A binder to the bacterial divalent-cation tolerance protein CutA faces a surface of mixed chemistry. At the site considered here, helices, strands and loops place charged groups beside nonpolar side chains and exposed backbone, so a partner must cover the greasy patches while compensating the polar groups it strips of water. A series of nanobody variants was ranked against this site. All structures and all effects of mutation were computed, not measured.

The target sequence: MTDFRVCLVTLPDREIARKIAENIVSSKLCACANLIPGLESIYTWQGKVETNSEILMVIKTQQACVAALDARIRELHPYSVYEFVVLPVLYGNSDYLKWIKESTS

The starting nanobody: EVQLVESGGGLVQPGRSLTLSCAASGFTISGWLLTWYRQAPGKQRELVAFIVGGNAIYADSVKGRFTISRDNAKNSIYLQMNSLRPEDTALYYCAAIDRNTDNPRSYKYYWGQGTQVTVSS

A model of the two together, with the target as the first chain:
């Protein structure tokens, strides 16, 4: 297991998602944020199945940035209960991981 | 009923300033994500700015020239537009996302009708 992380965030609007992505990258809270449109989210709320169209943001960063990144997402996110899920990076290309560290330092 | 009503648009010369207002009714703007969008003829609607909590975020094309703000006591959102250019000519929309819905994993956009801004000699 490395000290690098992939973070998943879902967002309702592409334009807002782009500006949030730019904010966290320029603040060096992550090295990269990919925006993937066309996400259909299906979930249960109060016993009912609901469906939303969303944008998936895939964030590459290091563990040391996760707390600050989460705090920034909380401040800017349109939802009160936002999705911020952190996955470990077991292995990555060494030059790529070095770039992530340099971009978040 | 949630309503957003824009005002303050008009015809102005390049380099001049204009302030747009958006009066909100049917909800309290505190805690909501508040936005200005614009749409030029034949183009897609684009984000101009949004404000949430104490954070204001701008499109690159307007950064340094436009300021989004809000007045919770007047339940109103503002867009101060300085150093206007012909490229800023568009229909400007106020929009809001309710962050305090009964379903916190949900969102709903509310849109105003728009106010026209025309920048020309």
């Amino acid at each position: 297991m490395t000290d690098f992380r992939v973070c998943l965030v879902t967002l309702p609007d592409r334009e807002i998602a782009r500006k949030i992505a730019e904010n966290i990258v320029s603040s060096k809270l992550c090295a990269c944020a990919n925006l993937i449109p066309g996400l259909e989210s299906i979930y249960t709320w109060q016993g009912k199945v609901e469906t939303n169209s969303e944008i998936l943001m895939v964030i590459k960063t290091q563990q040391a940035c996760v707390a600050a990144l989460d705090a920034r997402i909380r401040e800017l996110h349109p939802y009160s209960v936002y999705e911020f899920v952190v996955l470990p990076v077991l292995y990555g290309n060494s030059d790529y991981l070095k770039w992530i560290k340099e971009s978040t330092s | 009923e949630v309503q957003l009503v824009e005002s303050g648009g008009g015809l102005v010369q390049p380099g001049r300033s204009l302030t747009l207002s958006c009066a909100a009714s049917g909800f309290t703007i505190s805690g909501w994500l508040l936005t200005w969008y614009r749409q030029a003829p034949g183009k897609q609607r684009e984000l101009v700015a949004f404000i949430v909590g104490g954070n204001a975020i701008y499109a690159d094309s307007v950064k340094g020239r436009f300021t989004i703000s809000r007045d919770n006591a007047k339940n109103s959102i503002y867009l101060q537009m300085n150093s206007l250019r012909p490229e800023d000519t568009a229909l400007y929309y106020c929009a809001a996302i309710d962050r305090n819905t009964d379903n916190p994993r949900s969102y709903k956009y509310y849109w105003g009708q728009g106010t026209q801004v025309t920048v020309s000699s």

Numbering is sequential along each chain and follows no antibody scheme. Every mutation was in the binder, and each design was compared with its parent, the best design up to that point.

The first design carried Asn55→Gly in CDR2, where the asparagine had rested against target Leu76. The mutation seemed unfavorable to predicted binding and was dropped. The variant could not be placed reliably on the target, so lost packing and a looser loop remained only possible explanations.

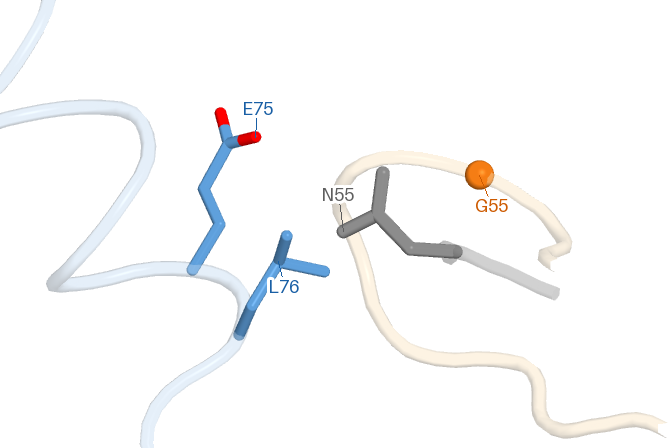
Asn55→Gly is shown near target Glu75 and Leu76, with the old residue in gray, the new in orange and the target's residues in blue. Each close-up shows one of several predicted models, with close polar atoms joined by dashes; the text goes by what most predictions agree on, which may be fewer bonds.

Ile57→Phe/Tyr107→Val replaced a CDR2 residue lying against target Lys19 and a CDR3 ring touching target Pro12 and Tyr79. The pair strengthened the modelled association, and this design became the parent. Phe57 reached target Asn23 and Leu76 as well as Lys19, while Val107 kept the tyrosine's partners and added target Pro78. Broader nonpolar contact may have helped, although neither mutation was tested alone.

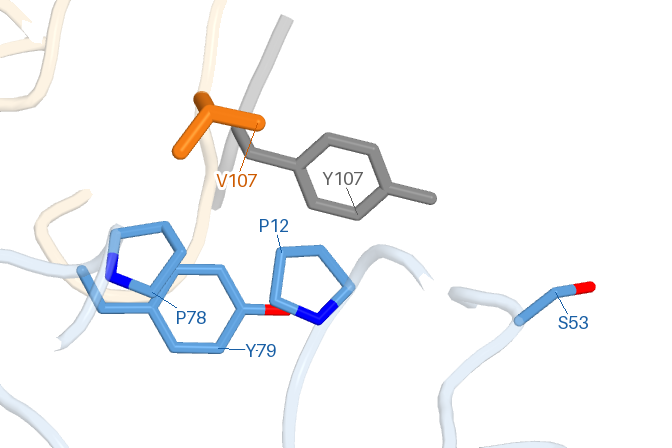
Tyr107→Val is shown with target Pro12, Ser53, Pro78 and Tyr79.

Phe50→Ile removed a CDR2 ring that had covered target Ile16 and Lys19. It was predicted to leave a much poorer binder and was rejected. Ile50 touched only Lys19, and the salt bridge from binder Asp60 to that lysine disappeared, as did a backbone hydrogen bond from binder Leu47 to target Glu15. The broad ring probably seated this face of the nanobody on the helix.

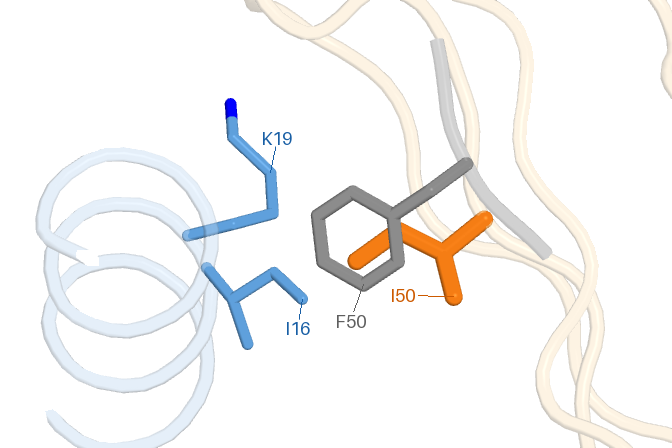
Phe50→Ile is shown beside target Ile16 and Lys19.

Asn100→Thr/Pro104→Val altered CDR3, where the asparagine had grazed target Ser80 and the proline had lain against target Trp45 and Val81. Computed affinity improved, and both mutations were carried forward. Thr100 made no lasting contact, and Val104 kept the proline's partners. Elsewhere, binder Arg99 gained hydrogen bonds to the backbone of target Arg74 and Glu75, and binder Arg105 to target Ser41, although binder Asn103 lost its bond to target Tyr43. The pair may have acted by letting the loop settle differently.

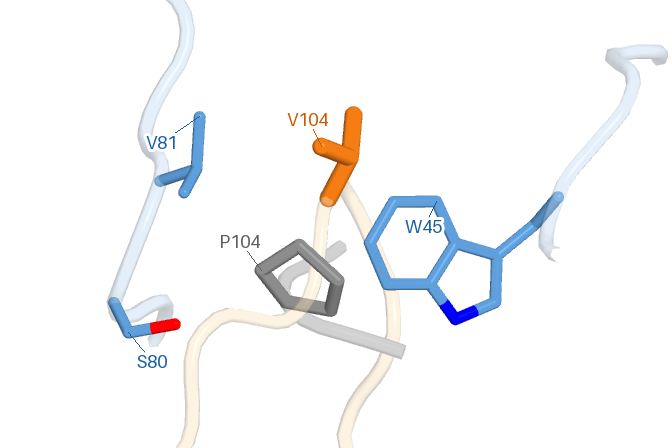
Pro104→Val is shown with target Trp45, Ser80 and Val81.

Val107→Trp enlarged the side chain facing target Pro12 and Tyr79. In this mutant, predicted binding was diminished, so valine stayed. The indole touched the same residues and even donated a hydrogen bond to Tyr79. The contacts did not explain the decline, though accommodating so large a ring may have carried a cost.

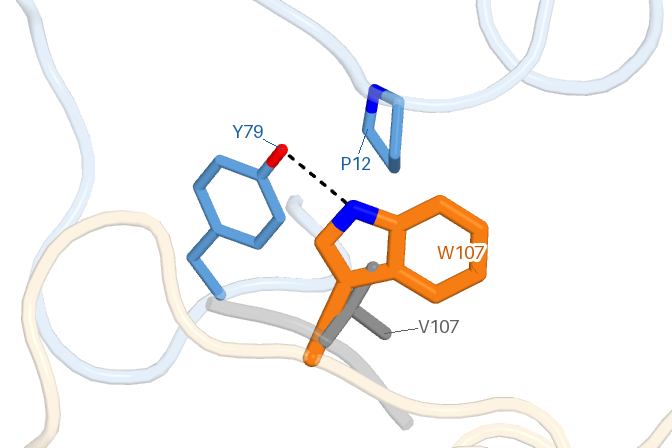
Val107→Trp is shown against target Pro12 and Tyr79.

Asn103→Pro/Val107→Met changed that same valine along with a CDR3 asparagine, which had touched target Trp45 and bonded through its backbone to target Ser80. The combination appeared unfavorable to modelled binding and was not kept. Met107 retained the valine's partners, but Pro103 only skimmed the surface, and binder Arg105 lost its links to target Ser41 and Glu83. Either mutation could have shifted the loop.

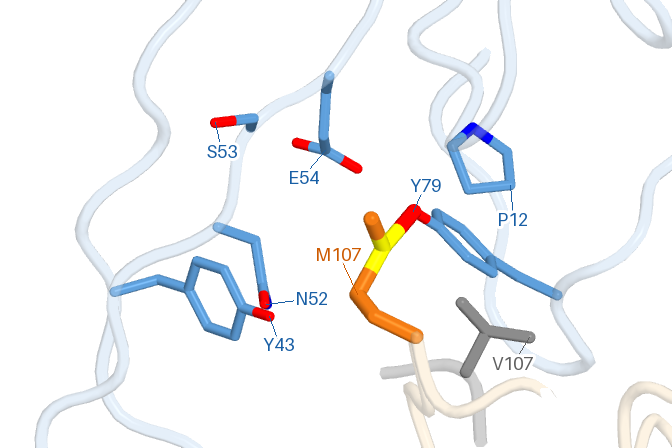
Val107→Met is shown among target residues including Pro12, Tyr43 and Tyr79.

Asn103→Pro/Val104→Pro paired the same asparagine replacement with loss of the valine lying on target Trp45 and Val81. The predicted association was essentially unaltered, and the parent was retained. Pro103 now met Trp45, while Pro104 only brushed target Ser80 and Val81. Proline at 103 was thus tolerable in this setting, and valine at 104 was not indispensable.

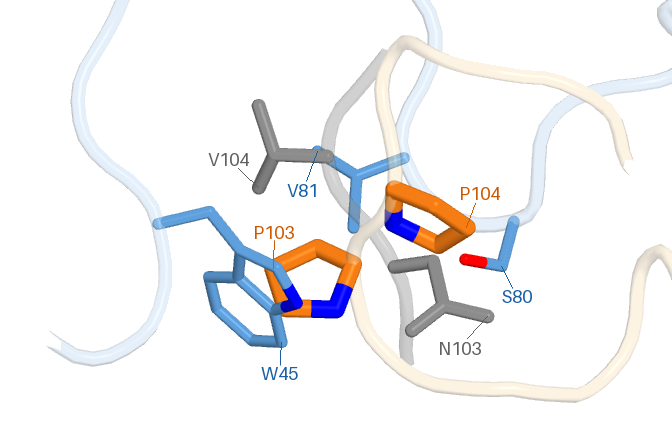
Asn103→Pro/Val104→Pro is shown with target Trp45, Ser80 and Val81.

Asn55→Ile/Arg99→Lys changed residues near the end of a target helix. Asn55 had hydrogen-bonded to target Glu75 and touched Leu76, while Arg99 of CDR3 had lain on target Pro78 and bonded to the backbone of Arg74, Glu75 and His77. The design was predicted to be a poorer binder and was set aside. Ile55 made only glancing contact, and Lys99 lost the bond to Arg74. Lysine preserves charge but cannot span carbonyls as guanidinium does, which may have contributed alongside the loss at 55.

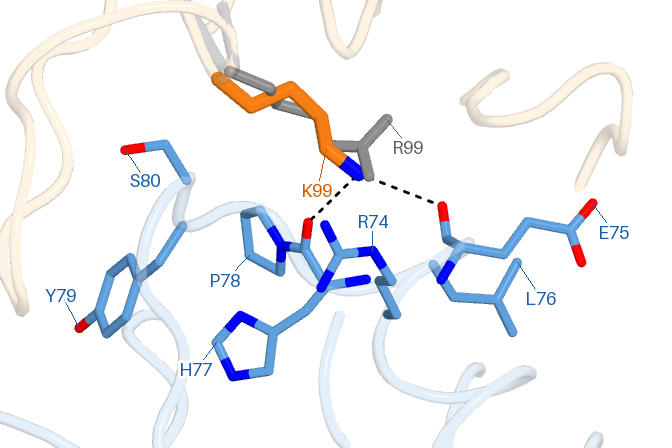
Arg99→Lys is shown along the target segment from Arg74 to Ser80.

Val52→Lys put a charge in place of a small CDR2 side chain that had abutted target Leu76. Expected affinity was severely compromised, and valine was kept. Lys52 still touched Leu76 and bonded to the backbone of target His77, but binder Arg99 lost its hydrogen bonds to that stretch. The lysine probably competed with or repelled the arginine, so that a new bond came at the expense of a network.

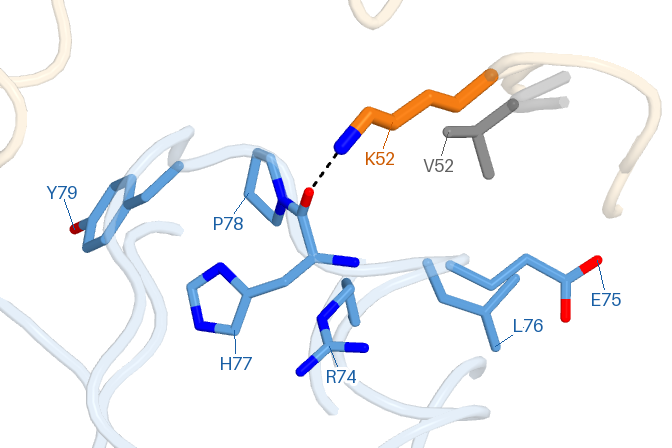
Val52→Lys is shown beside target residues Arg74 through Tyr79.

Arg99→Trp/Val107→Trp placed indoles at both the backbone-binding arginine and the valine facing target Pro12 and Tyr79. Predicted binding was greatly diminished, and the parent stood. No dependable model of the complex emerged. Tryptophan at 107 had already been unfavorable alone, and losing the arginine's hydrogen bonds plausibly added to the damage.

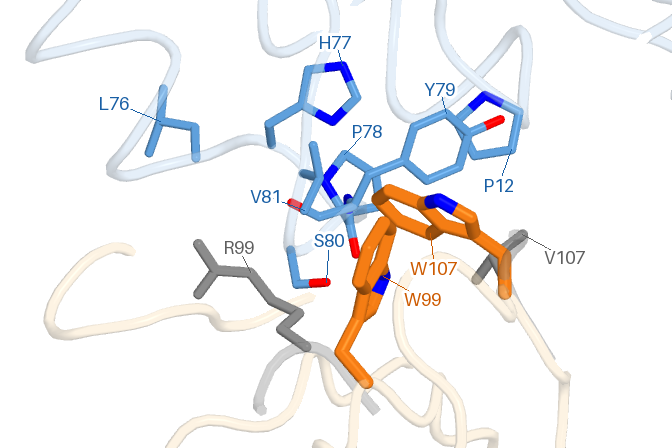
Arg99→Trp/Val107→Trp is laid onto the parent's pose, near target Pro12 and Leu76 through Val81.

Arg105→His shortened a well-connected CDR3 residue. The arginine had formed salt bridges with target Glu54 and Glu83, lain against Tyr43 and Tyr79, and hydrogen-bonded to Ser41 and, through its backbone, to Tyr43 and Asn52. The mutation seemed favorable to predicted binding and entered the parent. His105 gave up the salt bridges but nestled against Tyr43 and Glu54, hydrogen-bonded to the latter and kept the backbone bond to Asn52. A compact ring may have cost less to desolvate and immobilize than a long, charged chain.

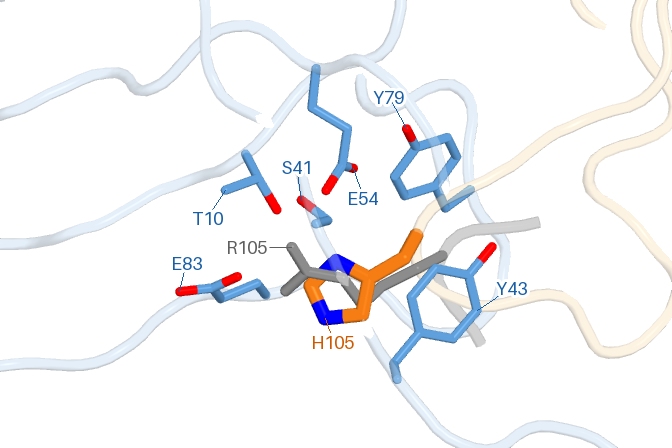
Arg105→His is shown among target residues including Tyr43, Glu54 and Glu83.

Asp102→Glu lengthened a CDR3 acid resting on target Trp45. It did not appreciably alter the computed association, and aspartate remained. Glu102 also reached target Val81, but this extra contact apparently counted for little.

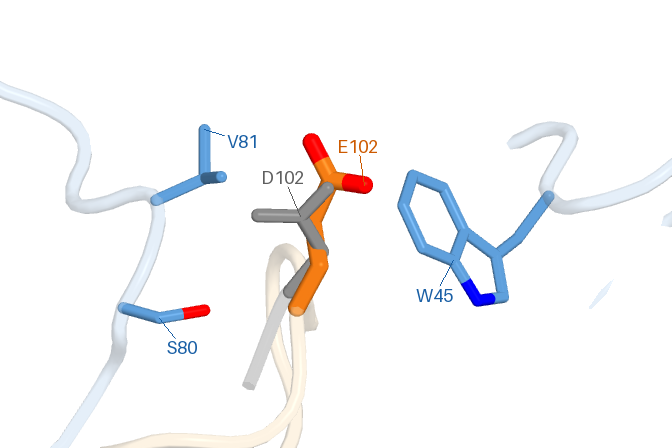
Asp102→Glu is shown with target Trp45, Ser80 and Val81.

Leu33→Met exchanged the CDR1 side chain touching target Pro78. It was predicted to leave binding about unchanged and was not adopted. Met33 extended to target Ile16 while keeping Pro78, a gain perhaps offset by its greater flexibility.

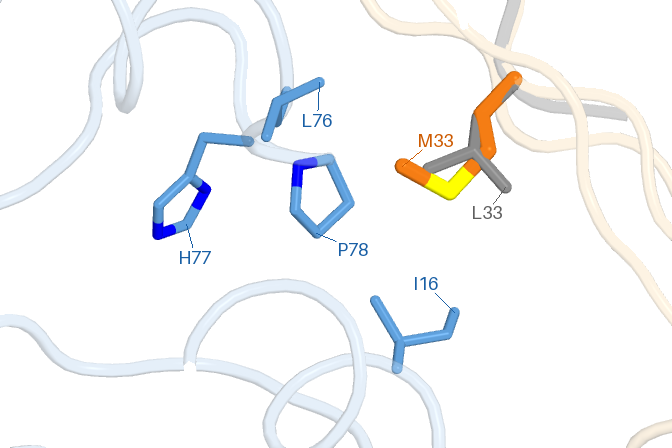
Leu33→Met is shown near target Ile16, Leu76, His77 and Pro78.

Arg99→Asn/Asn103→Met replaced the arginine at the helix end and an asparagine that, in this parent, hydrogen-bonded with target Ser80 and Val81. Modelled affinity was compromised, and the pair was discarded. Asn99 scarcely reached Ser80, and Met103 traded its hydrogen bonds for contact with target Trp45. Both positions lost bonds to the target's backbone, so either could have been responsible.

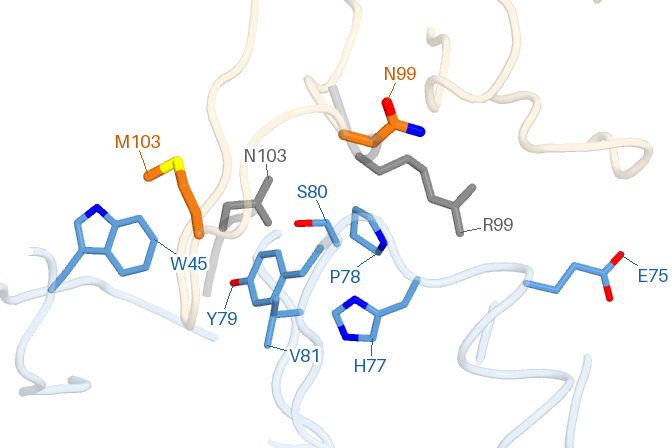
Arg99→Asn/Asn103→Met is shown with target residues including Trp45, Glu75, His77 and Ser80.

Phe57→Leu/Asp102→Ser trimmed the ring spanning target Lys19, Asn23 and Leu76, together with the acid on target Trp45. The mutant's predicted binding was diminished, and neither change was kept. Leu57 no longer reached Asn23, Ser102 left Trp45, and binder Asn55 lost its hydrogen bond to target Glu75. Reduced coverage at one or both positions was a likely cause.

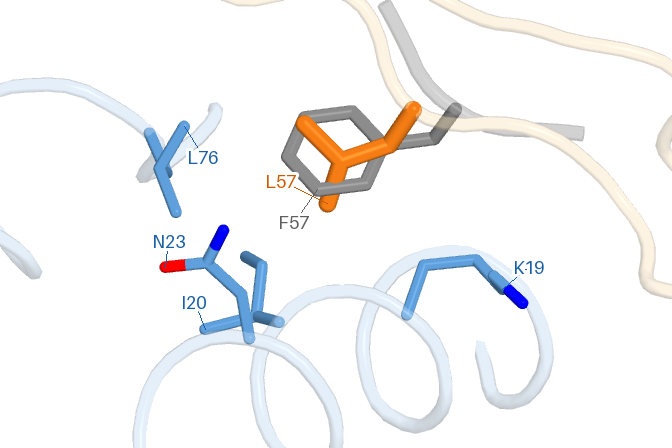
Phe57→Leu is shown against target Lys19, Ile20, Asn23 and Leu76.

Asp98→Ser/Val104→Ile changed a CDR3 acid at the fringe of target Pro78 and the valine on target Trp45 and Val81. The pair seemed inconsequential for computed binding, and the parent was retained. Ser98 stayed peripheral and Ile104 kept the same partners, suggesting some latitude at both positions.

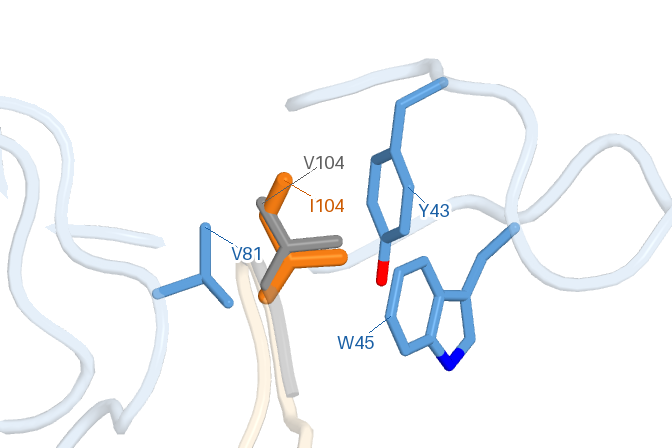
Val104→Ile is shown with target Tyr43, Trp45 and Val81.

The best design overall carried Ile57→Phe/Asn100→Thr/Pro104→Val/Arg105→His/Tyr107→Val. Its interface was modelled with confidence, and it was predicted to bind far better than the starting nanobody.

Its sequence: EVQLVESGGGLVQPGRSLTLSCAASGFTISGWLLTWYRQAPGKQRELVAFIVGGNAFYADSVKGRFTISRDNAKNSIYLQMNSLRPEDTALYYCAAIDRTTDNVHSVKYYWGQGTQVTVSS

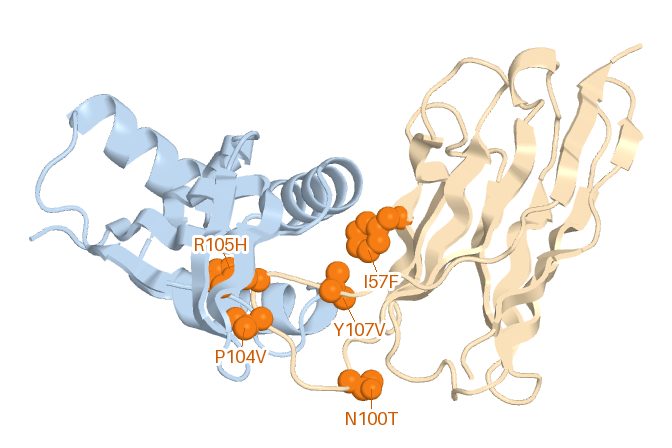
The whole final complex is shown with CutA in pale blue, the nanobody in pale orange and the side chains that differ from the start as orange spheres.

Taken together, the predictions favored a binder that covered target Ile16, Lys19 and Leu76 with nonpolar CDR2 side chains: an aromatic ring at 50, a small uncharged residue at 52 and, on the evidence of paired mutations, phenylalanine at 57. Beside them, asparagine was preferred at 55. In CDR3, the favored designs kept arginine at 99 to donate hydrogen bonds to the target's exposed backbone, although it was never varied alone. Compact residues suited the rest of that loop's contacts, with histidine at 105 against target Tyr43 and Glu54, and valine at 107 against target Pro12 and Tyr79. Binder positions 33, 102 and 104 accepted conservative changes.

The predictions argued against removing the ring at 50, placing a positive charge at 52 near binder Arg99, and using glycine at 55 or tryptophan at 107. An added contact was not enough in itself, particularly when it disturbed those already in place.